The target is an archaeal Translin family protein with this sequence: MALELGMKEIEKTLMEKENQMDNVLAKSRTVVRSCSNAIKAIHAKDMKEAKKQLAEAEKGIAGIAKYSDEFPAQLNHILQEYAEARIVFSAVESGKILSFKEMKMGEIPYLNGLLDATGELKREMYEALRHGKKKDAEKYFGMMEMIYDELLPLRFSNAVLPEFRRKQDVARIQIEQARGELL

The starting binder is a 123-residue nanobody: QLQLVESGGGLVQAGGSLRLSCTASGFSFGMGWFRQGPGKEREFVASISMLFGSTNYADSVKGRFTISRDNAKNTLYLQMNSLKSEDTAVYYCAAEGSLLGTNVESPSSYDYWGKGTRVTVSS

The predicted pose of the binder on its target:
Amino acid sequence: MALELGMKEIEKTLMEKENQMDNVLAKSRTVVRSCSNAIKAIHAKDMKEAKKQLAEAEKGIAGIAKYSDEFPAQLNHILQEYAEARIVFSAVESGKILSFKEMKMGEIPYLNGLLDATGELKREMYEALRHGKKKDAEKYFGMMEMIYDELLPLRFSNAVLPEFRRKQDVARIQIEQARGELL
Amino acid sequence: QLQLVESGGGLVQAGGSLRLSCTASGFSFGMGWFRQGPGKEREFVASISMLFGSTNYADSVKGRFTISRDNAKNTLYLQMNSLKSEDTAVYYCAAEGSLLGTNVESPSSYDYWGKGTRVTVSS
């Protein structure tokens, strides 16, 4: 009589999942770096470099996309970073805050990326003030206010919309700080 | 260079159903179906985000057609039910080259196109 519990099959499956997670984490770090580099380029007004870095982030996201059902939280995390960078890019390049439909991504990464973008828009406002461009600074502040005001009525649990309430609080503080600098 | 190959076209009676498939040679962020009827311009049918699954449909096909995807196979599907003679067209699969495009109903948002598969709906 031999006991056959399927241990070798279980070990193989778990090793494959562990290898998949390691690959996802490595690609995630690359995506986050590309998004960070895109935002840095936007602040430096190098919009061609920013677009290149967004394209590199997209390549990384594509490499992870097949794992989307298995690692949804990690995918949402990197998509949130990408959404932030893309929202800031459009805001600086054309003065437009991209809508949910235009962003063509999930609610969680879009909403959290939109709130995160308020901090980067504050930095753009400060940069405009340093260069004596008060009109541009007021424009960026106006964008921060419109984002916050539009999202203010959204009240959902962390189970449905993780991190959102905390990011709303951060955005409110960013607006209060920015308003003080414009006065 | 992304390649798109459509299949599943054919002749079907009005009220019938067909399922179209489009296999891509690699991942695309968004894909869609367009069609061109006899003597008409190419028109939007449906689109889907390959990453998130969100969909858009032309008004003329809402409730009758369903777009879906299988990311493991890089495959796009169009289930066409309650077919009408007006649905007769060559159906084209299209794919976006990046996430930066904002108008999924415009042919100009798609960088890659298949050669098409013919659908004929007889009465």
């Amino acid at each position: 009589m031999a006991l056959e519990l399927g241990m070798k099959e279980i070990e193989k499956t778990l090793m494959e999942k562990e290898n998949q997670m390691d690959n996802v984490l490595a690609k995630s770090r690359t995506v986050v770096r590309s998004c960070s580099n895109a935002i840095k380029a936007i602040h430096a007004k190098d919009m061609k470099e920013a677009k290149k870095q967004l394209a590199e982030a997209e390549k990384g996201i594509a490499g992870i996309a097949k794992y989307s059902d298995e690692f949804p939280a990690q995918l949402n995390h990197i998509l949130q970073e990408y959404a932030e960078a893309r929202i800031v890019f459009s805001a600086v390049e054309s003065g437009k805050i991209l809508s949910f439909k235009e962003m063509k991504m999930g609610e969680i990464p879009y909403l959290n990326g939109l709130l995160d973008a308020t901090g980067e828009l504050k930095r753009e406002m400060y940069e405009a003030l340093r260069h004596g461009k008060k009109k541009d600074a007021e424009k960026y502040f106006g964008m921060m206010e419109m984002i916050y005001d539009e999202l203010l009525p959204l009240r959902f649990s962390n189970a449905v919309l993780p991190e959102f309430r905390r990011k709303q609080d951060v955005a409110r503080i960013q607006i209060e700080q920015a308003r003080g600098e414009l006065l | 260079q992304l390649q798109l190959v459509e299949s599943g076209g054919g002749l079907v009676q009005a009220g019938g159903s067909l399922r179209l498939s489009c296999t891509a040679s690699g991942f695309s962020f968004g894909m869609g179906w367009f069609r061109q009827g006899p003597g008409k311009e190419r028109e939007f049918v449906a689109s889907i985000s390959m990453l998130f699954g969100s969909t858009n449909y032309a008004d003329s096909v809402k409730g009758r057609f369903t777009i879906s995807r299988d990311n493991a196979k890089n495959t796009l599907y169009l289930q066409m039910n309650s077919l009408k003679s007006e649905d007769t067209a060559v159906y084209y699969c299209a794919a976006e080259g990046s996430l930066l495009g904002t108008n999924v109903e415009s042919p100009s948002s798609y960088d890659y196109w298949g050669k098409g598969t013919r659908v004929t709906v007889s009465s």

The site is a largely helical surface of the target. A62, A65, I61 and L79 offer a nonpolar patch, E58, Y82 and R86 add polar groups, and a nearby loop carries K104, M105 and G106. Both chains are numbered sequentially, with no antibody scheme. Nothing here is measured in a lab: structures come from a prediction model, and its interface score decides each effect. Every candidate is built on the best design so far, the incumbent, and compared with it.

The first candidate changes F to M at position 52 and S to Y at position 98, and is predicted to diminish binding. Binder F52 lies against target L79 and the K104 loop, while binder S98 only grazes the site. The model cannot place the variant reliably, so either the lost ring or the added bulk could be responsible.

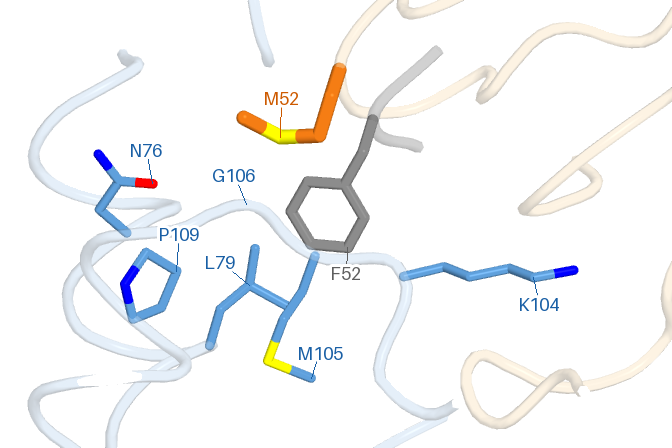
F to M at position 52, with the old side chain gray, the new one orange, and target residues including L79, K104 and M105 blue. Here and below, any dashes link polar atoms that lie close in one sampled model; the discussion ignores those that don't recur across predictions.

With G to Y at position 101, the predicted effect is negative. The glycine's backbone hydrogen-bonds to target K104. No dependable structure emerges for the tyrosine, but I suspect this turn of CDR3 cannot accommodate a large ring.

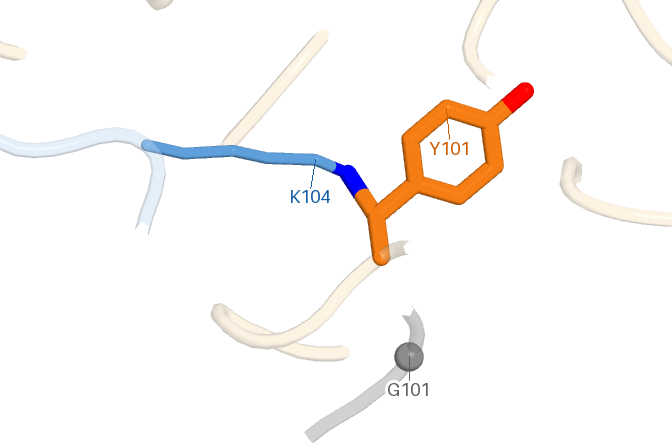
G to Y at position 101, beside target K104.

Combining F to N at position 27 with L to H at position 99 lowers predicted affinity. Binder F27 covers target A62 and A65, and binder L99 rests on target E58 and Y82. Both replacements are more polar and may sacrifice that packing, although their placement is uncertain.

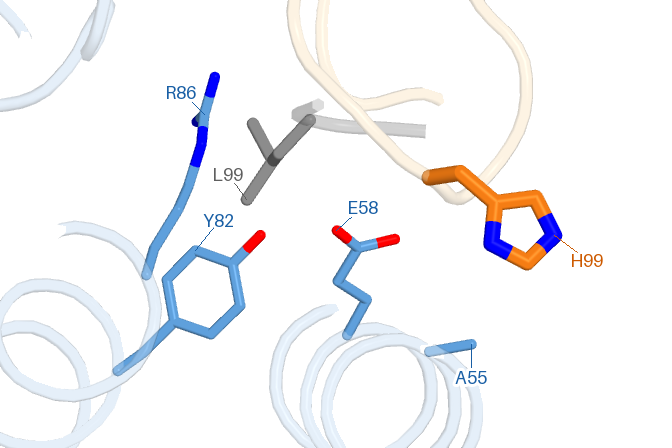
L to H at position 99, overlaid on the earlier pose near target E58, Y82 and R86.

A candidate with F to L at position 27, F to W at position 29 and G to P at position 101 is inferior by the score. It resizes both side chains lying along the target helix from E58 to A65, and proline constrains a backbone that bonds to target K104. Without a trustworthy pose or separate variants, I cannot apportion the loss.

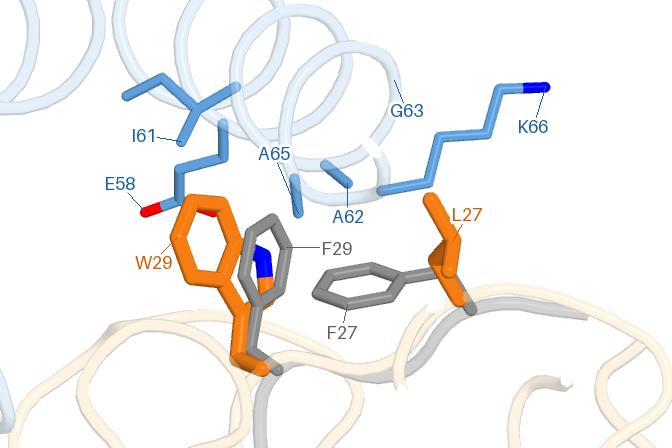
F to W at position 29 and F to L at position 27, near target E58, I61, A62 and A65.

Changing F to Y at position 52 leaves predicted binding about the same, and the incumbent stays. Tyrosine retains a ring that might still meet target L79 and the K104 loop, but the modelled complex is too uncertain to confirm it.

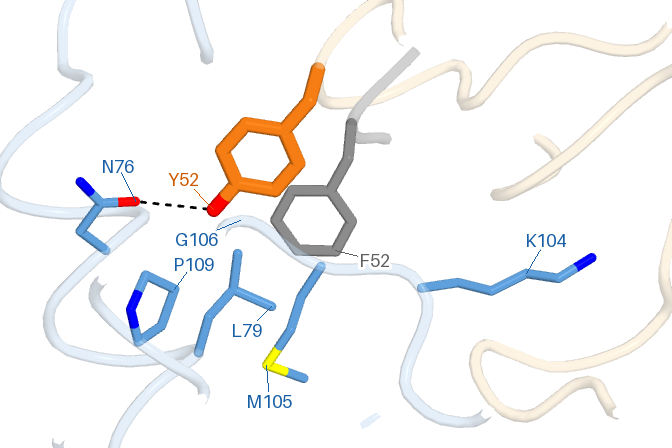
F to Y at position 52, among target L79, K104, M105 and G106.

The mutation E to S at position 96 is expected to give a weaker binder. The glutamate forms a salt bridge with target K104. Serine is neutral and probably too short to reach the lysine, though the variant's geometry is unresolved.

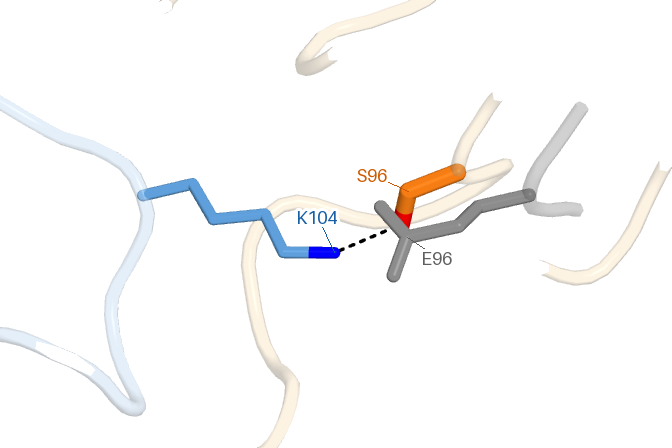
E to S at position 96, facing target K104.

Changing S to D at position 109 is predicted to boost binding. The serine has no consistent partner, whereas the aspartate forms a salt bridge with target K104. Another carboxylate near that positive charge plausibly explains the gain, and this candidate becomes the incumbent.

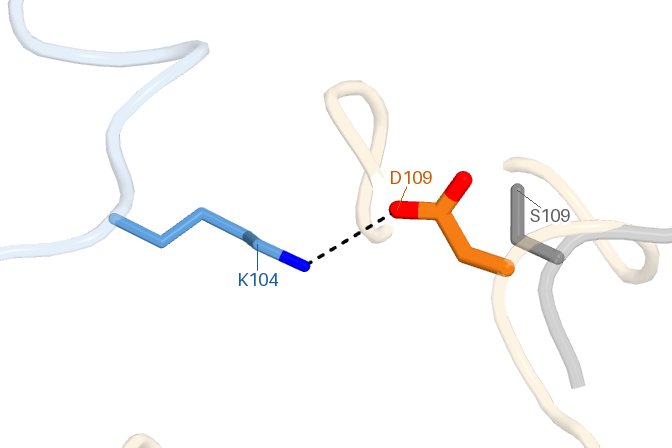
S to D at position 109, with target K104.

Together, F to M at position 27, F to R at position 29 and L to E at position 100 give much lower predicted affinity. Both rings on the nonpolar patch are removed, and a charge replaces the leucine lying against target R86. The new charges might seem to complement target E58 and R86, but no convincing complex forms, perhaps because hydrophobic cover matters more here.

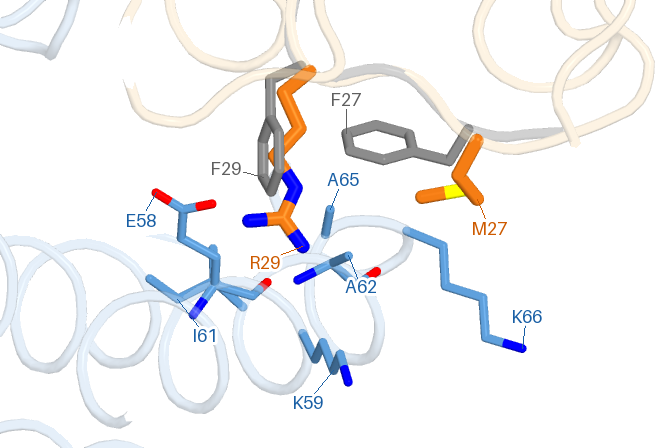
F to R at position 29 and F to M at position 27, overlaid on the earlier pose by target E58, I61, A62 and A65.

The pairing of F to G at position 52 with G to T at position 101 has a negative predicted effect. It strips the ring from target L79, M105 and G106 and adds a branched side chain beside target K104. The variant docks ambiguously, and neither mutation can be singled out.

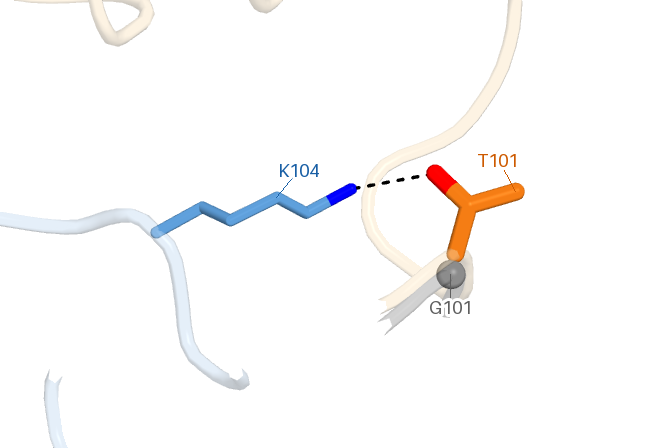
G to T at position 101, next to target K104.

A candidate carrying G to L at position 30, F to G at position 52 and S to N at position 54 is superior by the score. Position 52 loses its contacts, but two previously idle positions engage. Binder L30 leans on target K104, and binder N54 hydrogen-bonds to the backbone of target F100 and M105. Nearby, binder M50 gains target I61 and L79, binder F29 releases I61, and binder L51 shifts from target A65 to L75. The new contacts appear to outweigh the missing ring, and all three mutations are carried forward.

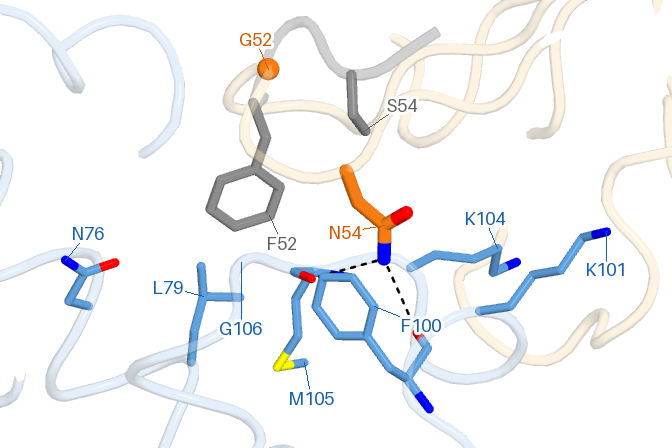
F to G at position 52 and S to N at position 54, near target L79, F100, K104 and M105.

With M to Y at position 50 and G to E at position 101, the design is expected to be a much weaker binder. A rigid ring may not fit where the flexible methionine meets target I61 and L79, or glutamate may disturb the backbone bond to target K104. The model offers no reliable arrangement to decide between these.

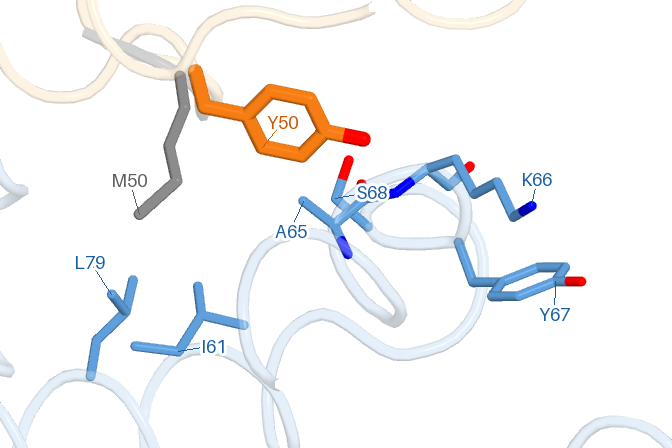
M to Y at position 50, superimposed on the earlier pose near target I61, A65 and L79.

Changing N to W at position 54 and L to K at position 99 is predicted to diminish binding sharply. Tryptophan lacks the amide that bonds to the backbone of target F100 and M105, and lysine brings a charge where leucine rests on target E58 and Y82. Either could hurt, and the variant has no well-defined pose.

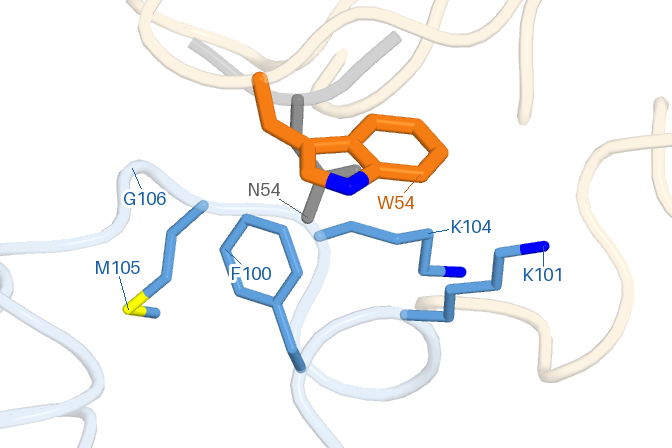
N to W at position 54, beside target F100, K104 and M105.

For E to Q at position 96 together with G to T at position 101, predicted affinity is much higher. Binder Q96 replaces the salt bridge to target K104 with a hydrogen bond, while binder T101 keeps the backbone bond and adds another hydrogen bond to that lysine. Binder F29 also regains target I61. Neutral partners may suit the lysine now that binder D109 is available, but the mutations are not isolated, so they share the credit. Both enter the incumbent.

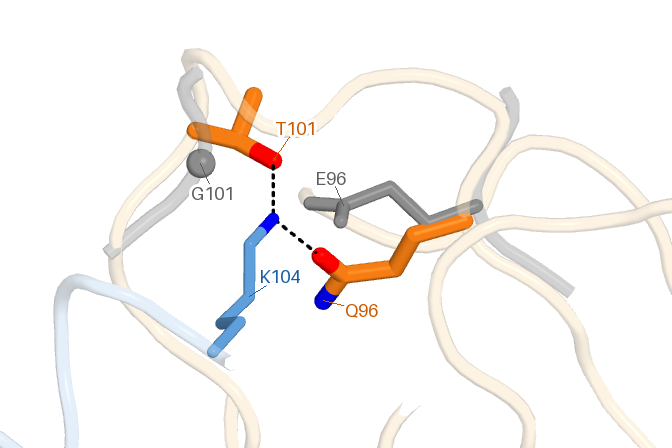
G to T at position 101 and E to Q at position 96, around target K104.

The candidate with L to A at position 51, N to Y at position 56 and S to Y at position 98 is far inferior by the score. In the incumbent, these positions meet target L75, K101, and E58 with K104, respectively. The variant moves to a different surface, with binder A51 at target E181, binder Y56 at target Q177, and binder Y98 at target K40 and R123. This suggests the original fit is disrupted, possibly because tyrosine cannot occupy the small, hydrogen-bonded place of S98.

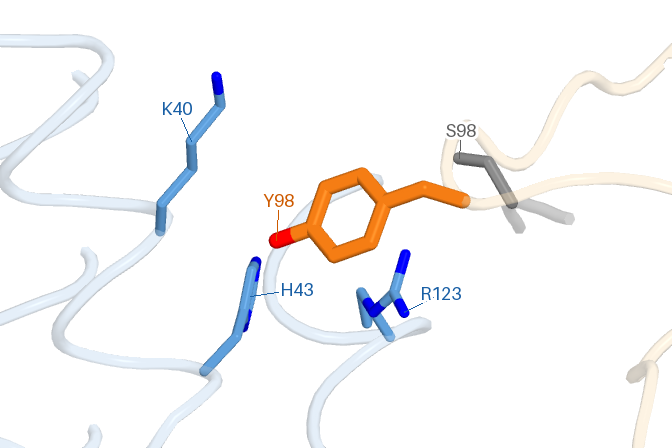
S to Y at position 98, with the old binder laid onto the new pose near target K40, H43 and R123.

The predicted effect of L to W at position 100 is positive. The leucine in the incumbent contacts only target R86. Tryptophan keeps that contact, spreads across target K51, L54 and F89, and gains a backbone bond to target E58. The broad indole seems to fill space that leucine leaves open, and the mutation is kept.

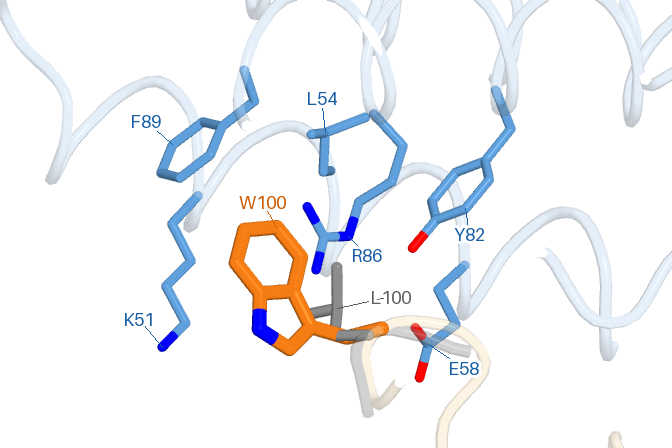
L to W at position 100, among target K51, L54, E58, R86 and F89.

Making F to L at position 29 and L to N at position 99 lowers predicted affinity greatly. Binder L29 still touches target E58 but no longer reaches I61 or A62. Binder N99 hydrogen-bonds to target E58 and Y82, yet its neighbours S98 and W100 lose hydrogen bonds to the target. The new polar contacts apparently fail to repay the lost packing and the disturbed loop.

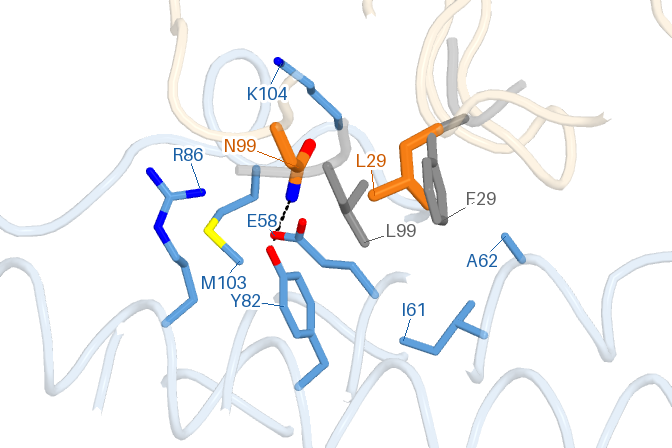
L to N at position 99 and F to L at position 29, near target E58, I61, A62 and Y82.

With Q to Y at position 96, the candidate is expected to be a far weaker binder. The glutamine hydrogen-bonds to target K104, now closely surrounded by binder residues. A ring probably crowds that space, although the model settles on no clear complex.

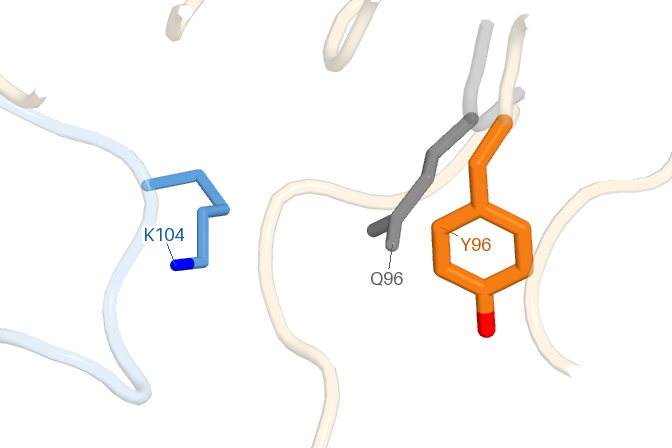
Q to Y at position 96, beside target K104.

The mutation T to K at position 102 has a strongly negative predicted effect. Threonine sits against target L98 and E102, whereas lysine only brushes target E102 and K104 and forms no salt bridge. Binder L99 and W100 also lose their backbone bonds to target E58, suggesting that the disturbance spreads along CDR3.

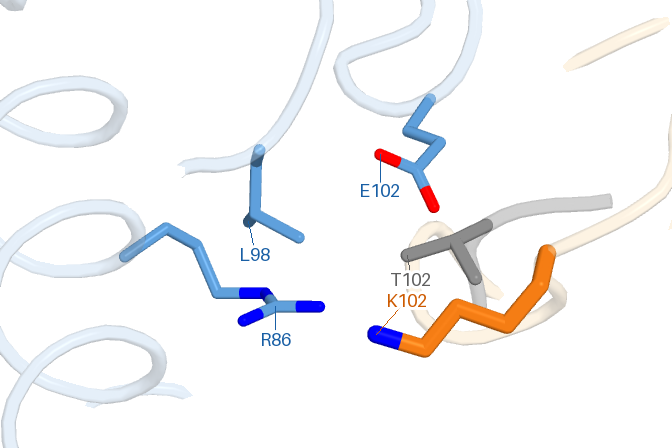
T to K at position 102, near target R86, L98 and E102.

The best design overall is the incumbent that acquires W100, and its predicted affinity is far higher than the start's. It also carries L30, G52, N54, Q96, T101 and D109, and its interface is modelled with confidence.

Its sequence is: QLQLVESGGGLVQAGGSLRLSCTASGFSFLMGWFRQGPGKEREFVASISMLGGNTNYADSVKGRFTISRDNAKNTLYLQMNSLKSEDTAVYYCAAQGSLWTTNVESPSDYDYWGKGTRVTVSS

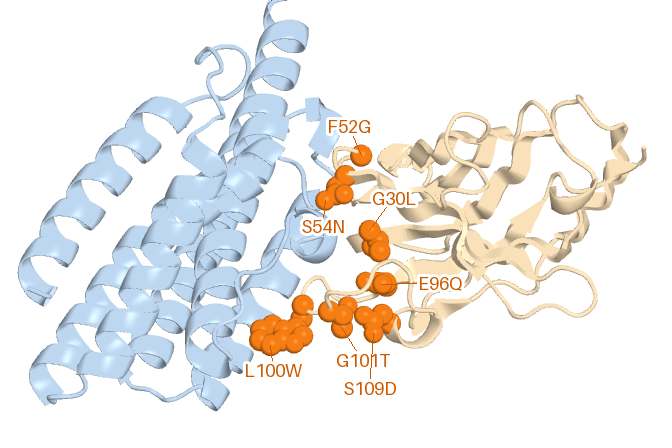
The whole final complex, with the target pale blue, the binder pale orange and the side chains that differ from the start as orange spheres.

Against this target, the predictions favor a binder that surrounds target K104, with hydrogen bonds from binder Q96, T101 and the S98 backbone, and nonpolar cover from binder L30, L99 and V104. An aspartate at binder position 109 helps when introduced, although its salt bridge is not among the final contacts. The target's helices are best served by hydrophobic side chains: phenylalanines at binder positions 27 and 29 over target I61, A62 and A65, methionine and leucine at 50 and 51 by target L75, and tryptophan at 100 across target L54, R86 and F89. The ring at binder position 52 can go when L30 and N54 arrive together, the asparagine bonding to the target's backbone.

The predictions argue against tyrosine at binder position 96 or 101, serine at 96 and lysine at 102, each tested alone. With less certainty, because the mutations come in groups, they also disfavor bulky aromatics at 50, 54 and 98, and polar or charged replacements for the hydrophobic residues at 27, 29, 99 and 100.